The target was a DNA-binding transcriptional regulator of the ArsR family.

Target sequence: MTEQTGLDHTLLALADPTRRAILTRLARGPARVTDLAAPFDISLNSVSKHIRILERARLVHRRRSGREHILTLDAAPLDEAAEWIDRQRSFWTGRLDALEAALRAEDRAHAERGESHG

Starting nanobody (VHH) sequence: EVKLVESGGGLVQPGGSLRLSCAASGFTFSERSIAWYRQTPGKQRDLVADIIDTGLIFYGDSVKGRFTISRDNTKNTVYLQMNSLKPEDTAVYYCTALYVTFRNSGNPEESWGQGTQVTVSS

Predicted complex (target, then binder):
């Protein structure tokens, strides 16, 4: 689903440095919840709240293996957010390129009018 | 060009120590996660330690309490202090720099060094 609410969840999930650090670690591969929590100077309960936010955004999936919970990164919502950002950038770049081209055409038209007076 | 050069490997006896260095150039060092991996022949590379751009550090289970990763952004260098070495630590150690792009399903842009051999043997 590419509804506005899905993008909103993704962007809100990314707006926190702890959550971005979790995603950065998971980019290297799956990890146990306890291993992800270890370097943070916050409680395991607080890390778990961050993980739930990432799960709601579908950025992280959880799998049980015995008593352990294994987290994996799902980059699809990141790709969707990046594509949206790219379209905004491309839209503005295209308008700036079109403006630049119009300005160059005006400069050429001035030069051609000067040359053709001759 | 991104370039990573590992050094400091060698032969040590069990219980010994080594300090590996990874000198980096050709990118903005402070913006990358830098990690050490190790590989024995015929096996996949295993994550040893990761220091991410915020300074947080993750260790592999088999090295916790024995190895310490650190970074010096003024020298563009990451260090791996390896203490209480065991024969199981014998491997080629690689450093890598990671930058995750949001395109192409988040495939990370990784750059790898050539590796440095660590051998723990009596």

All structures and binding effects described here came from computation, and none was measured.

## Mutant 1: Ser33Trp

The Ser33Trp mutant's predicted grip on the target loosened sharply against the starting nanobody, which served as the reference. In CDR1, Ser33 had made a backbone hydrogen bond with target Arg28. The mutant could not be placed reliably, perhaps because an indole was too bulky here.

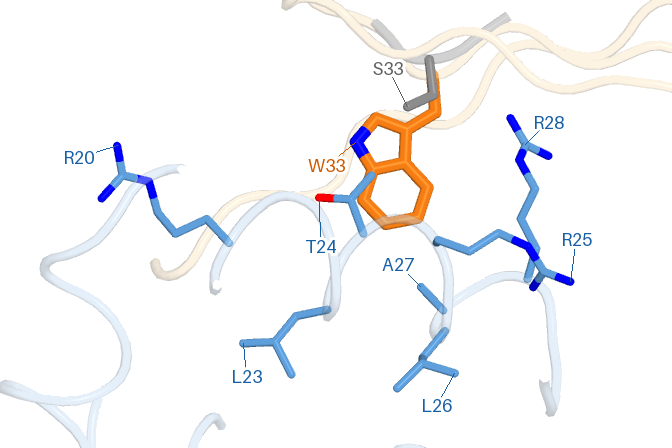
Ser33Trp overlaid on the reference pose near target Thr24 and Arg28, with the old side chain gray, the new one orange and target residues blue. Only one of the repeated predictions is pictured each time, with dashes for its possible hydrogen bonds; the text goes by what most predictions agree on, which may be fewer bonds.

## Mutant 2: Ile52Thr

The computed verdict on Ile52Thr was a loss. Ile52, in CDR2, had rested against target Ala21 and Thr24. No dependable pose emerged, but the smaller, more polar threonine may have covered that helical surface less well.

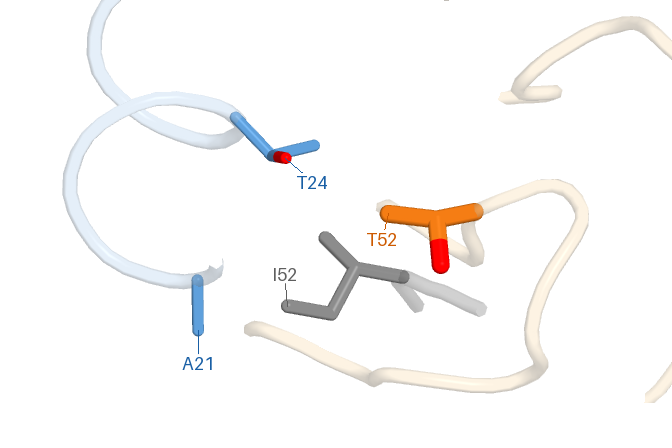
Ile52Thr beside target Ala21 and Thr24.

## Mutant 3: Ile52Phe/Phe102Asp

The Ile52Phe/Phe102Asp mutant's predicted affinity sank far below the reference. One swap enlarged the side chain facing target Ala21 and Thr24, and the other put a charge where CDR3 had met target Leu78. Either crowding or a buried carboxylate could have been responsible, and the binding geometry remained uncertain.

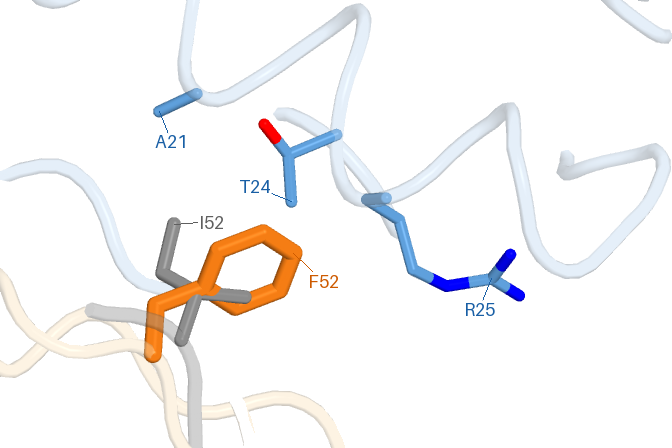
Ile52Phe overlaid on the reference pose near target Ala21, Thr24 and Arg25.

## Mutant 4: Ser105Lys

With Ser105Lys in place, modelled binding was about the same as for the reference, and the swap was not kept. Ser105, in CDR3, had hydrogen-bonded to target Asp79. Lysine instead lay against Asp79 and formed a salt bridge with target Glu83, apparently an even trade of polar contacts.

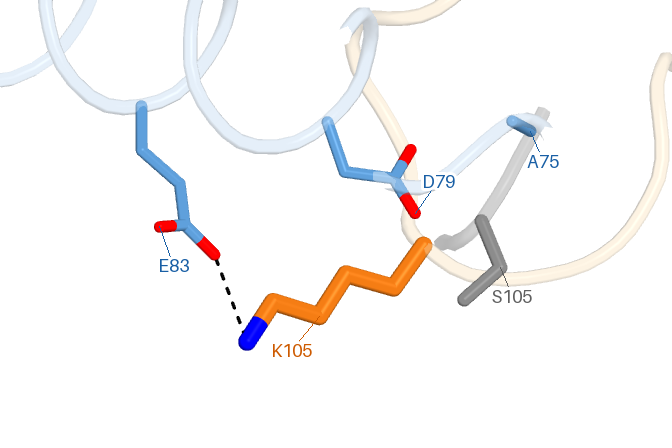
Ser105Lys with target Ala75, Asp79 and Glu83.

## Mutant 5: Phe58Leu/Phe102Leu

The Phe58Leu/Phe102Leu mutant's computed grip slackened greatly. Binder Phe58 had lain against target Arg25, Leu36 and Pro39, and binder Phe102 against target Leu78. Leucine preserved hydrophobicity but gave up aromatic surface. That may have mattered, though the pose was unresolved and neither swap was tested alone.

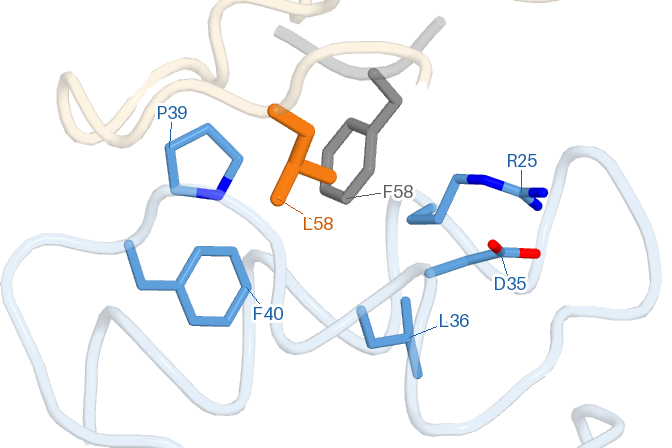
Phe58Leu among target Arg25, Leu36, Pro39 and Phe40.

## Mutant 6: Ser105Phe

For Ser105Phe, the predicted verdict was a large gain, and this mutant became the reference. The hydrogen bonds to target Asp79 gave way to ring contacts with target Leu23, Ala27, Leu73 and Leu78. Covering this hydrophobic patch probably offered more than the polar contacts of serine or lysine. Elsewhere, binder Tyr37 gained contact with target Arg28, and binder Phe102 with target Leu14 and Ala81.

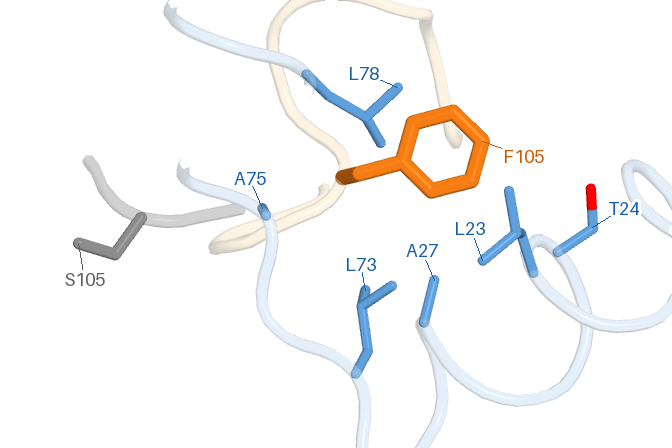
Ser105Phe near target Leu23, Ala27, Leu73 and Leu78, with the previous binder overlaid on the new pose.

## Mutant 7: Asp53Pro/Phe102Leu

The Asp53Pro/Phe102Leu mutant's expected affinity rose above the reference, and both swaps were carried forward. Binder position 53 only grazed target Thr24 before and after. Leu102 retained target Leu78 and Ala82 but lost Leu14, Ala81 and Ile85, while binder Pro108 left target Ala27. These contacts did not explain the gain. Proline might have stiffened CDR2, but its contribution was not isolated.

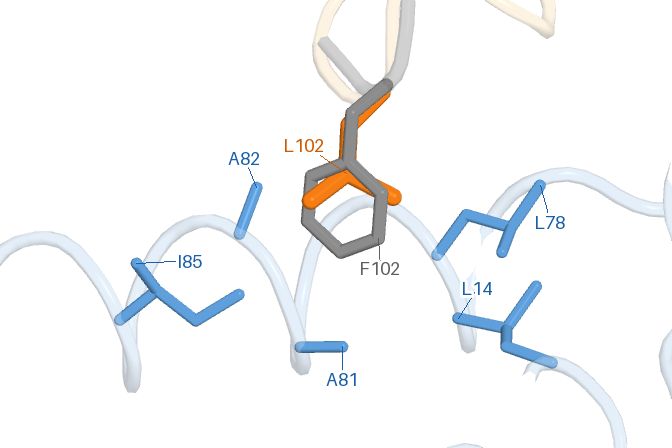
Phe102Leu with target Leu14, Leu78, Ala81, Ala82 and Ile85.

## Mutant 8: Asp50Tyr/Leu98Ile

With Asp50Tyr/Leu98Ile, predicted binding was far weaker than for the reference. Binder Asp50 had formed a salt bridge with target Arg28, while binder Leu98 touched target Ala27 and Arg28. No trustworthy complex emerged. Losing the charge pair was a plausible cause, though isoleucine's different branching could also have contributed.

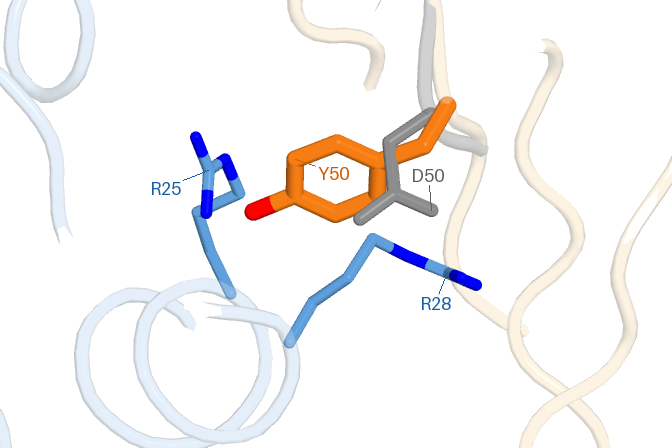
Asp50Tyr overlaid on the reference pose beside target Arg25 and Arg28.

## Mutant 9: Asp50Ala

The Asp50Ala mutant's modelled hold on the target loosened severely. Alanine lost the salt bridge and scarcely reached target Arg28, and binder Tyr37 also lost contact with that arginine. This single swap suggested that the carboxylate anchored Arg28, consistent with the result for the tyrosine-containing pair.

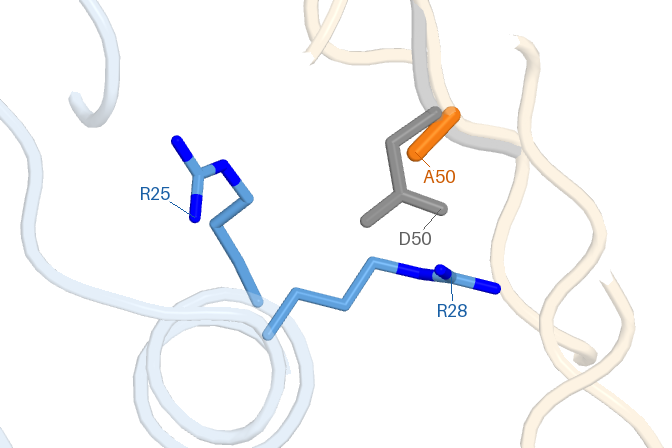
Asp50Ala beside target Arg25 and Arg28.

## Mutant 10: Thr54Ser/Ile57Glu

Thr54Ser/Ile57Glu drew a neutral computed verdict, leaving the reference unchanged. Neither residue at binder position 54 engaged the target steadily, and both at position 57 merely brushed target Pro39. These side chains probably lay too far toward the periphery to matter much.

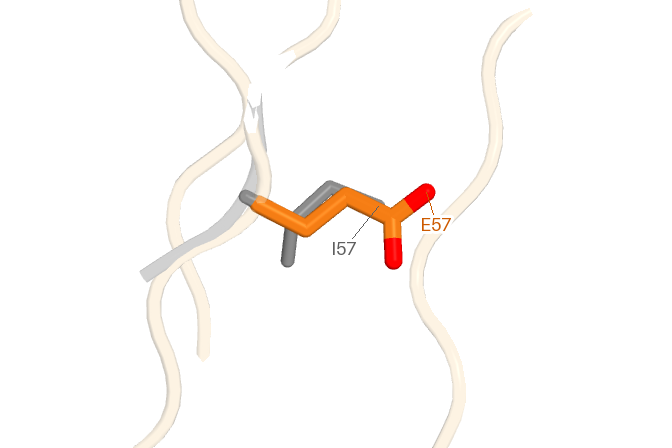
Ile57Glu, with no target residue close enough to be drawn.

## Mutant 11: Phe58Asp/Arg103Ile

The Phe58Asp/Arg103Ile mutant's predicted affinity fell far below the reference. The swaps removed both the ring that had met target Arg25, Leu36 and Pro39 and the charge that had paired with target Asp86. Either loss could have hurt, and the new contacts could not be assigned with confidence.

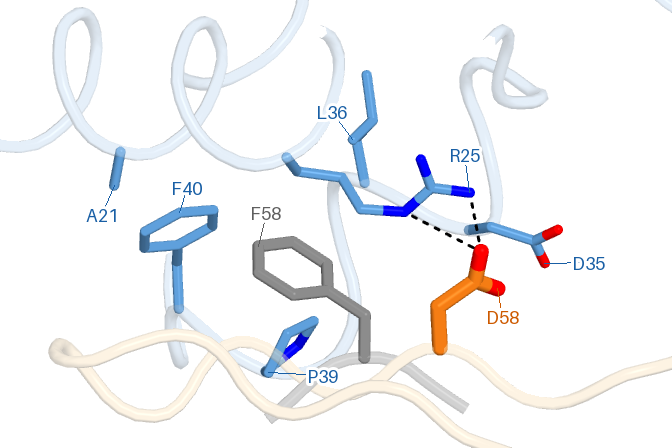
Phe58Asp among target Arg25, Asp35, Leu36 and Pro39.

## Mutant 12: Ile52Gln/Leu98Tyr

With Ile52Gln/Leu98Tyr in place, computed binding was much weaker than for the reference. Gln52 still met target Ala21 and Thr24 and added a hydrogen bond to the Ala21 backbone. Tyr98 kept target Arg28 but traded Ala27 for Thr24. Binder Val100 made the same trade, and binder Pro108 regained Ala27. However, binder Ser33 and Ala35 both lost their contacts with Arg28, a disturbance that may have outweighed the new interactions.

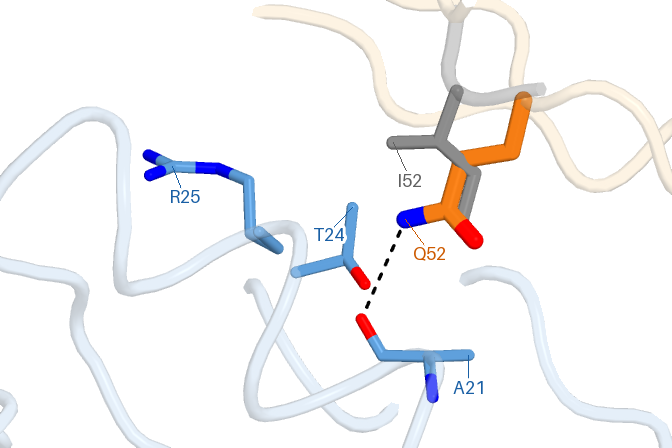
Ile52Gln with target Ala21, Thr24 and Arg25.

## Mutant 13: Thr54Ser/Arg103His

The Thr54Ser/Arg103His mutant's predicted grip neither tightened nor loosened, so the reference stood. Binder position 54 again had no stable partner. Arg103 had formed a salt bridge with target Asp86 while sitting near the like-charged target Arg89. Histidine hydrogen-bonded to Asp86 and touched target Ala82, which, perhaps with reduced repulsion, seemed to compensate.

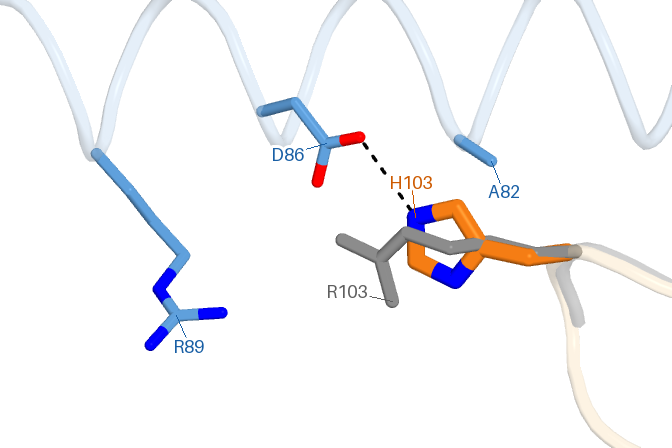
Arg103His with target Ala82, Asp86 and Arg89.

## Mutant 14: Phe58Arg/Leu98Asp

The modelled verdict on Phe58Arg/Leu98Asp was a heavy loss. Charges replaced the hydrophobic side chains that had met target Arg25, Leu36 and Pro39 at one site and Ala27 and Arg28 at the other. The pose was uncertain, but an extra acid near Arg28 apparently could not make up for the lost nonpolar surface.

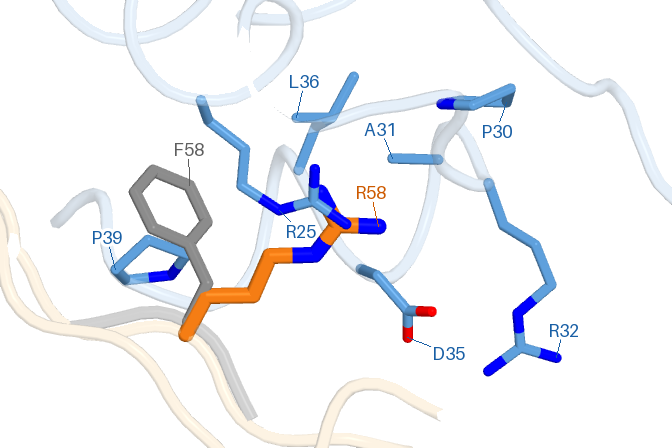
Phe58Arg overlaid on the reference pose near target Arg25, Asp35, Leu36 and Pro39.

## Mutant 15: Leu56Val/Phe58Trp

The Leu56Val/Phe58Trp mutant's predicted affinity climbed above the reference, which it replaced. Val56 preserved leucine's contacts with target Pro39 and Phe40. Trp58 kept target Arg25, Leu36 and Pro39, added Ala21 and Phe40, and hydrogen-bonded to the backbone of target Asp35 and Leu36. The larger ring and its NH donor offered a plausible explanation, although the swaps were tested only together.

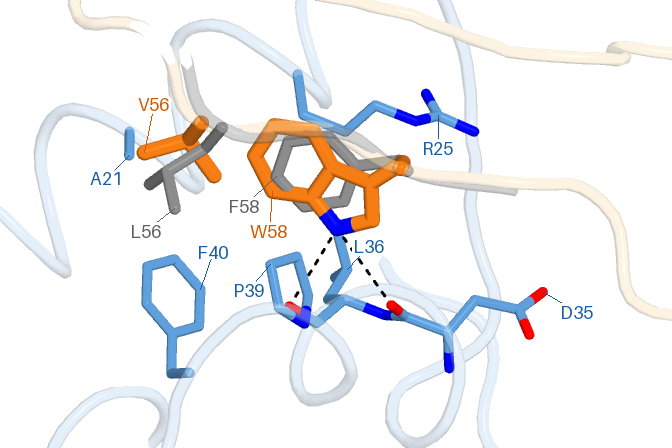
Leu56Val/Phe58Trp among target Ala21, Arg25, Asp35, Leu36, Pro39 and Phe40.

## Mutant 16: Ile34Met

With Ile34Met, expected binding stayed about level with the reference, and the swap was not adopted. Both residues at this CDR1 position made only glancing contact with target Arg28, which probably left the interface much as it was.

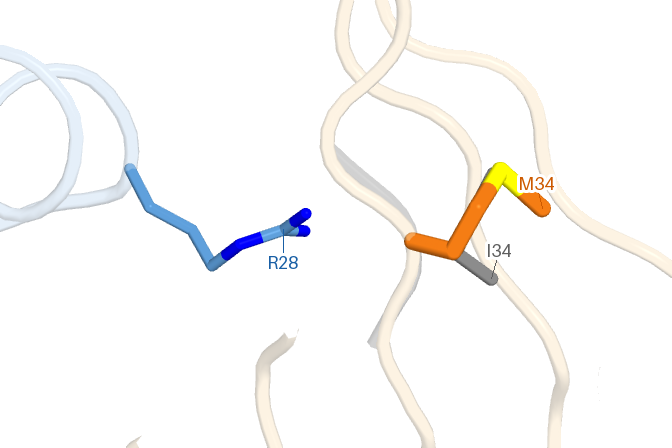
Ile34Met near target Arg28.

## The best design and what the target favored

Mutant 15 was the best overall, with predicted binding far stronger than that of the starting nanobody. It carried Asp53Pro/Leu56Val/Phe58Trp/Phe102Leu/Ser105Phe.

Final sequence: EVKLVESGGGLVQPGGSLRLSCAASGFTFSERSIAWYRQTPGKQRDLVADIIPTGVIWYGDSVKGRFTISRDNTKNTVYLQMNSLKPEDTAVYYCTALYVTLRNFGNPEESWGQGTQVTVSS

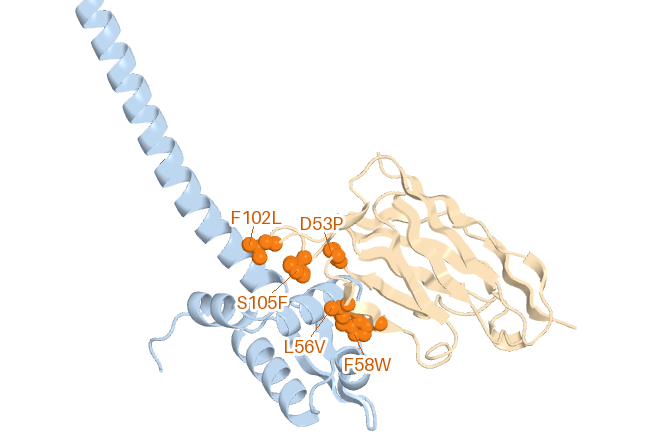
The whole final complex, with the target pale blue, the binder pale orange and side chains differing from the start as orange spheres.

The predictions favored a binder that enclosed target Arg28 and placed aromatic rings on two largely hydrophobic patches. Around the arginine, binder Asp50 supplied the countercharge, Ser33 and Thr96 made hydrogen bonds, and Ala35, Tyr37 and Leu98 provided the surrounding surface. Binder Phe105 covered target Leu23, Ala27, Leu73 and Leu78, while binder Trp58 covered the patch around target Leu36, Pro39 and Phe40.

Aliphatic side chains at binder positions 52, 56, 100 and 102 completed the modelled interface, along with a salt bridge from binder Asp61 to target Arg32. Binder position 103 suited a polar partner for target Asp86, either arginine or histidine, and positions 34, 54 and 57 tolerated the swaps tried.

The predictions argued against removing the binder's acid at 50, or placing tryptophan at 33 or threonine at 52. With less certainty, since the evidence came from paired swaps, they also disfavored nonaromatic residues at 58, phenylalanine or glutamine at 52, an acid at 102, and replacing Leu98.